User: The target is a Knr4/Smi1-like domain-containing protein from Flavobacteriaceae.

Target sequence: MENVIKRIEELGYKTEGLDNEKIKEIENYYKISLPLEYKLFLAKIGKTGDKFLRGEDCFYDRIFELREYANELLKDDNSEFKLKKEHFVFYSHQGYIFAFFDTSLKENCPIYYYFEGDLEPKIKYDSLSSFFEEQLENHILYLKTRG

Starting minibinder: MSRKFRHPLNSLEEVIDFLIRLAMQGNPALELRKAEEFLELVESGDAEFIKDFSPEDQEKVKELARAIIEALS

Here is the predicted structure of the unmutated complex.
């Protein structure tokens, strides 16, 4: 996790993290204990990634709404899947994709994705590190595409 | 009360970012469906977020969406 965050910071953007008080606020709001790898992301980049993940919902300004977005999508799909109390939704793409992990796992949490219409989530990444590595690789590819 | 494209898209740059990332989600069937829904929303005049774009910029957005649809078809 430290290595991928360093690579993101090397892009030279105006990223901002959260202080411990805001990280604790998230934990208190959802009544969970977040894994250290995710708290490292929040501390370094959790307020804004600047151009990194711009337009995606995974920063402090939306973090308190993400579970609601996920539940709305599940309801619209008539999915029987239910998010457990220990599940933390940390990412949403335009409301039709969300990602979550099980906070009862302390490290190397598998990342579940739910795509609109799938009716149940599936593991897409083996860890938070793998998720953020893919987002970084996609961002680098995007920069090359734009010139 | 549409929930389509929930995150605010406030500029041409944000719409282009969205469209390019739409094609990188790892689910080609969903990507195609969402690109088609986006294009229909723009063509029908129901896309609130681009109503303030110039006609030229609206056409650029449509052309990009059409290119993504063709690539995924």
């Amino acid at each position: 996790m430290e290595n991928v965050i360093k690579r993101i910071e090397e892009l030279g953007y105006k990223t901002e993290g959260l202080d411990n008080e805001k990280i604790k606020e998230i934990e208190n709001y959802y009544k969970i204990s977040l894994p250290l790898e995710y708290k490292l992301f929040l501390a370094k980049i959790g307020k804004t990634g600047d151009k990194f993940l711009r337009g995606e919902d995974c920063f402090y300004d939306r973090i308190f709404e993400l579970r609601e977005y996920a539940n709305e999508l599940l309801k619209d799909d008539n999915s029987e899947f239910k998010l457990k109390k220990e599940h933390f939704v940390f990412y949403s793409h335009q409301g039709y994709i969300f990602a979550f992990f099980d906070t009862s796992l302390k490290e190397n949490c598998p990342i579940y994705y739910y795509f609109e219409g799938d009716l149940e989530p599936k593991i897409k990444y083996d860890s938070l590190s793998s998720f953020f590595e893919e987002q970084l690789e996609n961002h680098i590819l995007y920069l090359k595409t734009r010139g | 009360m549409s929930r389509k494209f929930r995150h605010p898209l406030n500029s041409l740059e944000e719409v282009i970012d969205f469209l390019i990332r739409l094609a990188m989600q790892g689910n080609p069937a969903l990507e195609l469906r969402k690109a088609e829904e986006f294009l229909e929303l723009v063509e029908s005049g129901d896309a609130e977020f681009i109503k303030d774009f110039s006609p030229e910029d609206q056409e650029k957005v449509k052309e990009l969406a059409r290119a993504i649809i063709e690539a995924l078809s």

Advisor: All structures and binding outcomes here are computed predictions, not laboratory measurements.

User: What happens with p.Arg3Lys and p.Asn27Val, both in binder loops?

Advisor: The modelled interface deteriorates, so the starting design remains the running best. Binder Arg3 has no steady partner, and lysine there only grazes target Asp76. Valine at 27 rests against target Phe115, as asparagine does. These contacts do not explain the decline or show which swap causes it.

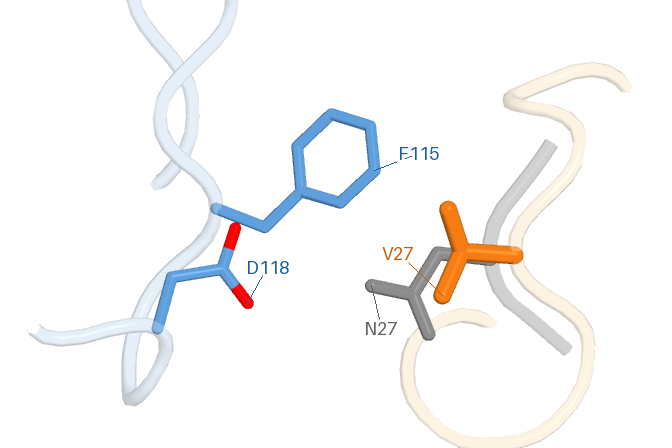
The binder swap p.Asn27Val, with the old side chain gray, the new one orange, and target Phe115 and Asp118 blue. These views use one predicted model apiece and draw its polar contacts as dashes; the text counts only contacts that most of the models share.

User: What about p.Leu22Ser, in the first helix?

Advisor: This variant outperforms the start in silico and becomes the running best. Leucine only brushes target His93 and Tyr96, whereas serine settles against His93. The smaller, polar side chain probably fits this spot more easily, even though binder Arg33 loses a hydrogen bond to the backbone of target Glu116.

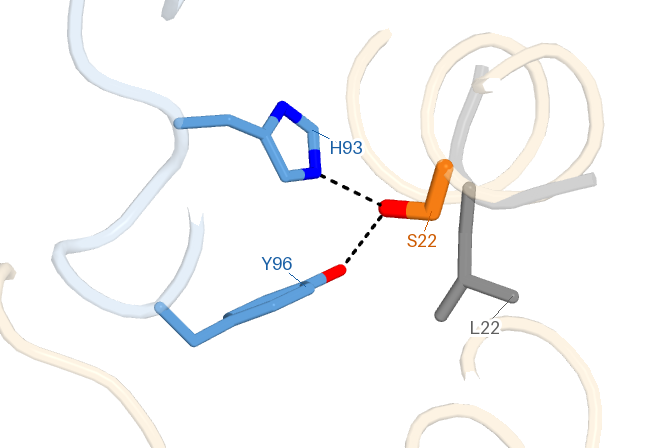
The swap p.Leu22Ser beside target His93 and Tyr96.

User: How do the loop swaps p.Leu9Gln and p.Asn27Tyr fare?

Advisor: They leave the score about level and are not kept. Binder position 9 skims target Gly55 and Gln94 with either side chain. Tyrosine at 27 keeps the contact with target Phe115 and adds a hydrogen bond to target Asp118, but the pair brings no net benefit.

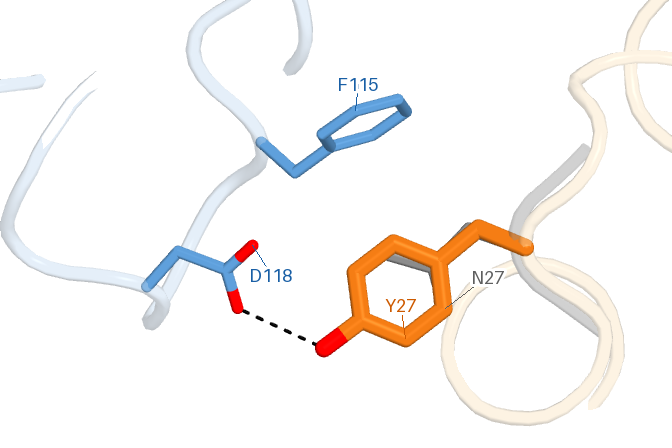
The swap p.Asn27Tyr with target Phe115 and Asp118.

User: And p.Asn27Ile on its own?

Advisor: It is predicted to destabilize the complex greatly, so asparagine stays. Binder Asn27 lies against target Phe115, but with isoleucine the binder cannot be placed reliably. Taken with the valine and tyrosine variants, this suggests that the loop position tolerates side chains with a polar group better than branched hydrocarbons.

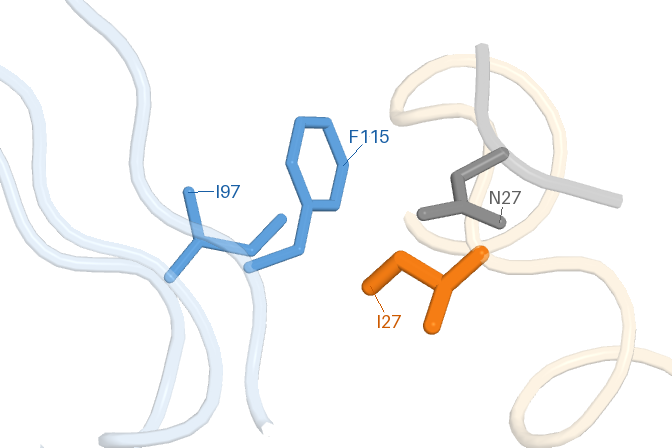
The swap p.Asn27Ile near target Ile97 and Phe115.

User: What does p.Ser2Arg do, near the binder's amino terminus?

Advisor: The modelled interface rates about the same, and the running best stands. Serine has no lasting contact, while arginine forms salt bridges with target Asp76 and Glu116. Such pairs may be worth little on a chain end that is probably mobile and surrounded by water.

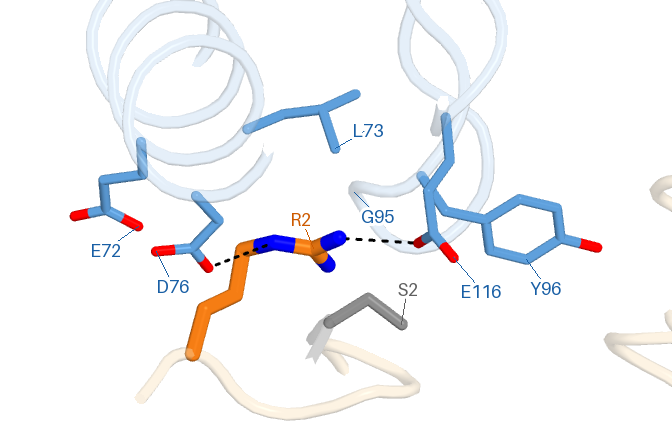
The swap p.Ser2Arg, with the old binder laid onto the new pose, near target Glu72, Asp76 and Glu116.

User: What comes of pairing the loop swaps p.Arg6Lys and p.Asn27Leu?

Advisor: The variant is far inferior by the score and is dropped. In the running best, binder Arg6 lies against target Tyr69 and Gln94 and forms a salt bridge with Glu72, while binder Asn27 meets target Phe115. The variant has no trustworthy pose to compare. Leucine at 27 is a plausible culprit given the isoleucine result, but this pair does not isolate it.

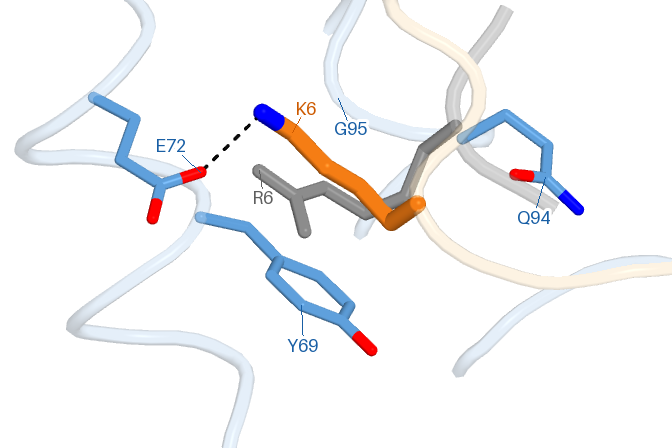
The swap p.Arg6Lys among target Tyr69, Glu72, Gln94 and Gly95.

User: How about p.His7Arg in the opening loop, with p.Phe18Tyr in the first helix?

Advisor: The modelled interface improves, and both swaps join Ser22 in the running best. Binder His7 rests against target Asp57 and Arg62. Arginine instead lies on target Gly55 and forms salt bridges with Asp57 and Asp61, keeping the backbone hydrogen bond to Gln94. Either ring at binder position 18 contacts target His93 and Gln94.

Nearby, binder Arg6 gains a backbone hydrogen bond to target Arg62 and loses one to Gln94, while binder Phe5 and Glu14 part from target Tyr96 and Arg54, respectively. The new salt bridges may outweigh the like charge of target Arg62 close by, though neither swap can be credited alone.

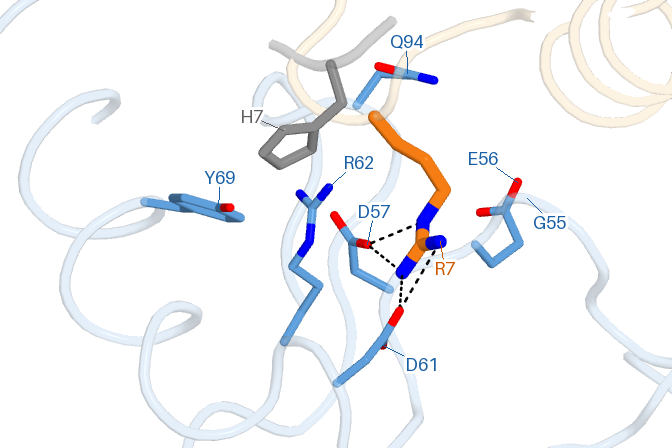
The swap p.His7Arg with target Gly55, Asp57, Asp61, Arg62 and Gln94.

User: What follows from p.Arg21Asn, in the first helix?

Advisor: It roughly ties with the running best in silico and is not adopted. Arginine touches target Leu53 and Glu56 and hydrogen-bonds to His139 and the Arg54 backbone. The shorter asparagine reaches only Glu56, with a hydrogen bond. Binder Ser22 trades its current hydrogen bonds to target His93 and Tyr96 for simple contact with His93, binder Met24 leaves target Leu141, and binder Ile16 meets target Tyr142. The gains may offset the losses.

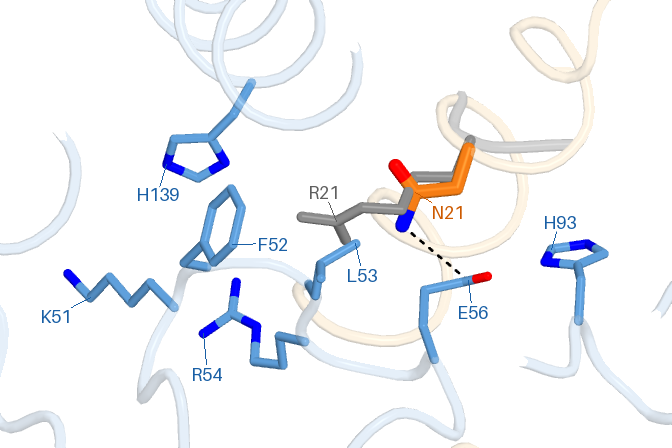
The swap p.Arg21Asn near target Leu53, Arg54, Glu56 and His139.

User: And p.Arg6Asn together with p.Ser22Ile?

Advisor: The modelled interface deteriorates sharply, so neither is kept. Asparagine at 6 retains backbone hydrogen bonds to target Arg62 and Gln94 but loses Tyr69 and the Glu72 salt bridge. Isoleucine at 22 lacks serine's hydroxyl and gives up the hydrogen bonds to target His93 and Tyr96. Binder Gln25 also loses its bond to target Tyr91, and binder Leu30 its contact with target Ile97. Either swap could be responsible.

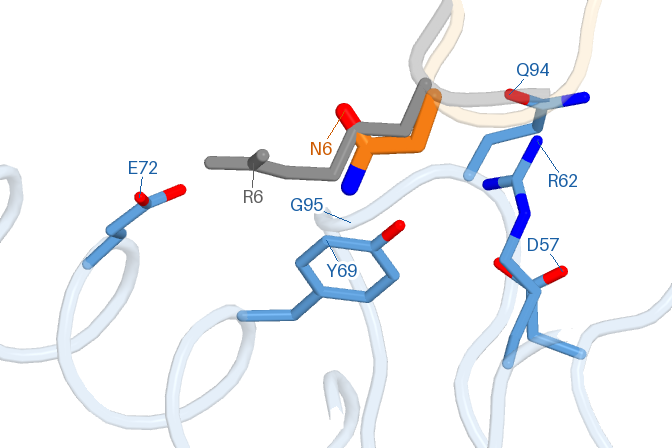
The swap p.Arg6Asn with target Arg62, Tyr69, Glu72 and Gln94.

User: What happens with p.Arg7Asn plus p.Ile20Val, in the loop and first helix?

Advisor: This variant underperforms in silico and is set aside. Asparagine at 7 hydrogen-bonds to target Asp57 and Arg62, but a neutral amide cannot form arginine's salt bridges. Valine at 20 still meets target Tyr142. Lost charge pairing is a likely cause, although the swaps are not separated and other contacts shift, including loss of the bond from binder Gln25 to target Tyr91.

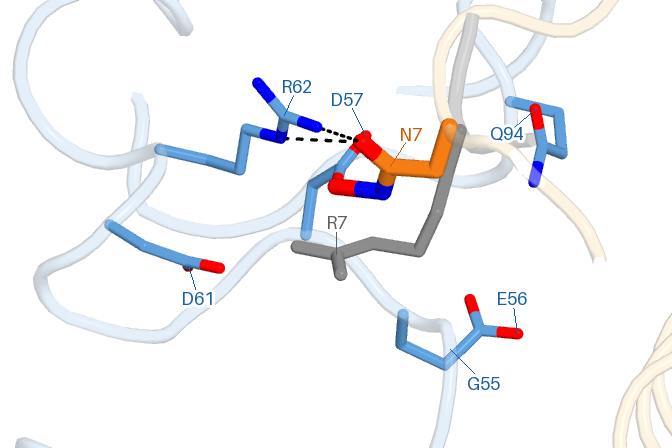
The swap p.Arg7Asn beside target Asp57, Asp61 and Arg62.

User: How does p.Arg6Leu do with p.Ser22Gln?

Advisor: The pair is inferior by the score, leaving the running best unchanged. Leucine at 6 keeps contact with target Tyr69 and Gln94 but offers no charge to Glu72. Glutamine at 22 leans on target His93 without serine's hydrogen bonds, perhaps because it is too long. A new salt bridge from binder Arg21 to target Glu56 apparently fails to compensate.

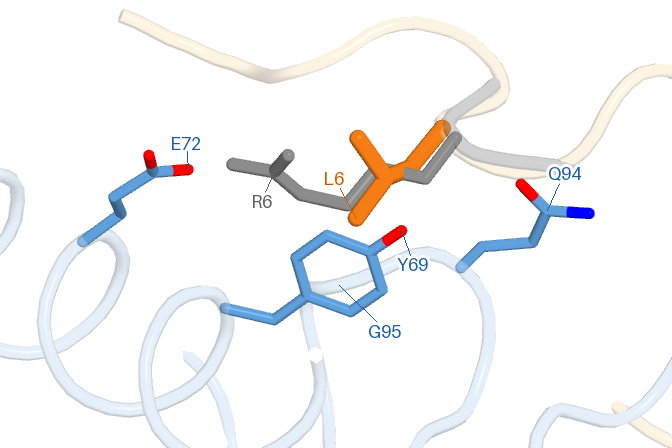
The swap p.Arg6Leu near target Tyr69, Glu72 and Gln94.

User: What about p.Arg6Lys with p.Phe49Asp, which sits in a later loop?

Advisor: They are predicted to stabilize the complex, and both enter the running best. Lysine preserves arginine's contacts with target Tyr69 and Gln94 and its salt bridge to Glu72, adding Gly95 while losing the backbone bond to Arg62. Binder Arg21 gains a salt bridge with target Glu56. Neither residue at binder position 49 steadily touches the target, so each swap's share is uncertain. The result does point toward Leu27 as the trouble in the earlier Lys6 variant.

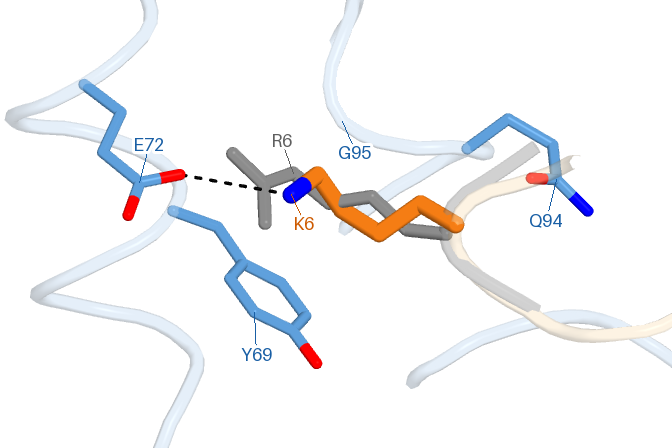
The swap p.Arg6Lys beside target Tyr69, Glu72, Gln94 and Gly95.

User: What does p.Pro8Asp do in the opening loop?

Advisor: The modelled interface deteriorates, and proline stays. Proline only grazes target Arg62, and aspartate finds no steady partner. The contacts explain little, but proline's rigid ring may help hold binder Lys6 and Arg7 in position.

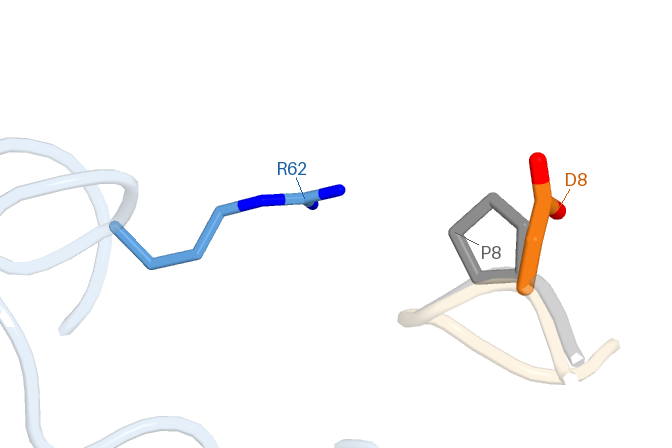
The swap p.Pro8Asp near target Arg62.

User: And p.Gln25Glu, in the loop between the first two helices?

Advisor: It underperforms by a wide margin in silico and is not retained. Binder Gln25 hydrogen-bonds to target Tyr91, rests on Ile97 and makes a backbone hydrogen bond to Lys124. With glutamate, no dependable pose emerges. The shapes are nearly identical, so the likely cost is placing a charge here or losing the amide's hydrogen-bond donor.

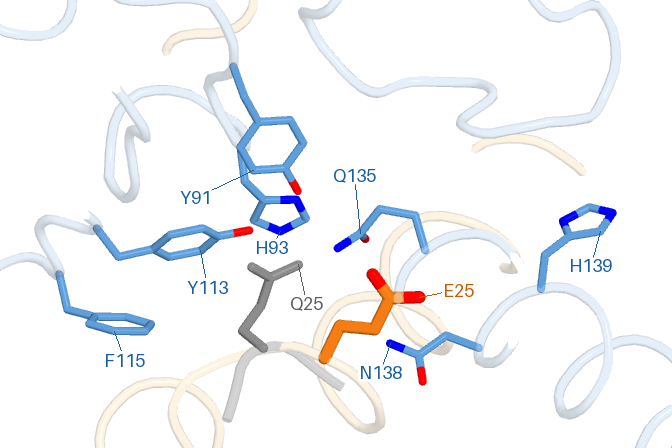
The swap p.Gln25Glu, with the variant laid onto the earlier design's pose, near target Tyr91, His93, Tyr113 and Phe115.

User: How does p.Arg7Lys fare with p.Leu30Ile, in the second helix?

Advisor: A large destabilization is predicted, so the running best holds. Binder Arg7 bridges target Asp57 and Asp61, and binder Leu30 nestles against target Tyr96, Ile97 and Phe115. The variant's placement is too uncertain to read contacts from. Lysine may span the aspartates less well, or isoleucine may fit the hydrophobic patch poorly.

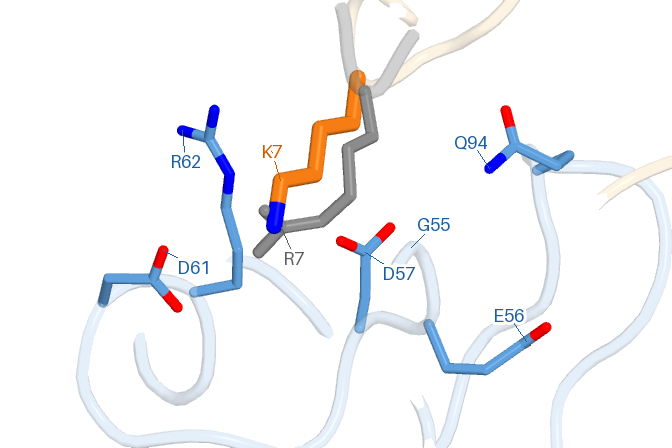
The swap p.Arg7Lys with target Asp57, Asp61 and Arg62.

User: What about p.Pro8Leu with p.Leu30Val?

Advisor: By the score this variant is far inferior, and it is discarded. It replaces the proline beside target Arg62 and the leucine on target Tyr96, Ile97 and Phe115, and yields no reliable arrangement. Valine, like isoleucine, branches close to the backbone, which may suit this helix and patch poorly. However, neither appears alone, and replacing binder Pro8 can itself be costly.

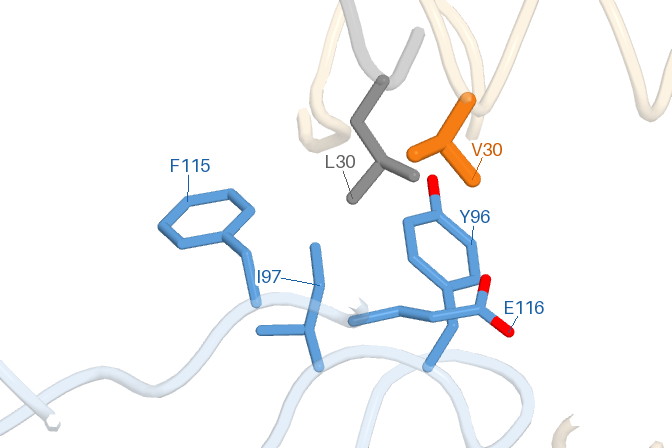
The swap p.Leu30Val beside target Tyr96, Ile97 and Phe115.

User: Which design is best overall?

Advisor: The one carrying p.Arg6Lys, p.His7Arg, p.Phe18Tyr, p.Leu22Ser and p.Phe49Asp. It far outperforms the start in silico, and its interface is predicted with confidence.

Its sequence: MSRKFKRPLNSLEEVIDYLIRSAMQGNPALELRKAEEFLELVESGDAEDIKDFSPEDQEKVKELARAIIEALS

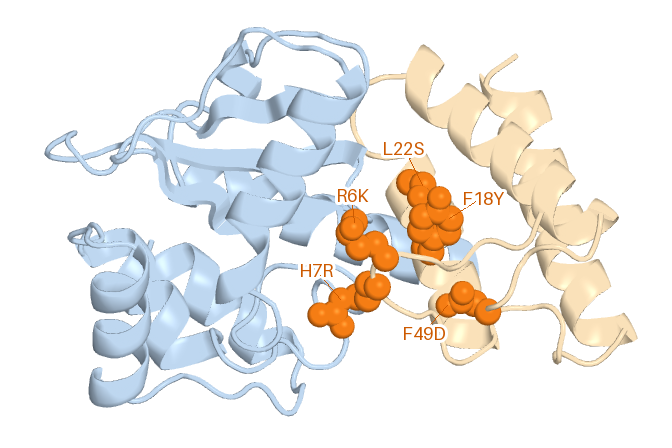
The whole final complex, with the target pale blue, the binder pale orange and side chains that differ from the start as orange spheres.

User: What does this target want from a binder?

Advisor: The predictions favor long, positive side chains in the opening loop: lysine or arginine at 6 for target Tyr69 and Glu72, and arginine at 7 for target Asp57 and Asp61, followed by proline at 8. Around target His93 and Tyr96, they favor small, polar serine at 22, alongside an aromatic ring at 18. Toward target Tyr91, Ile97 and Phe115, they favor neutral glutamine at 25, asparagine or tyrosine at 27, and leucine at 30.

Salt bridges also link binder Glu13 and Asp17 to target Arg54, and binder Arg33 and Lys34 to target Glu116, though no swap tests them.

The predictions disfavor aspartate at 8, glutamate at 25 and branched hydrocarbons at 27. Paired swaps also caution against removing the charge at 6 or 7, placing lysine at 7, enlarging 22, or putting isoleucine or valine at 30.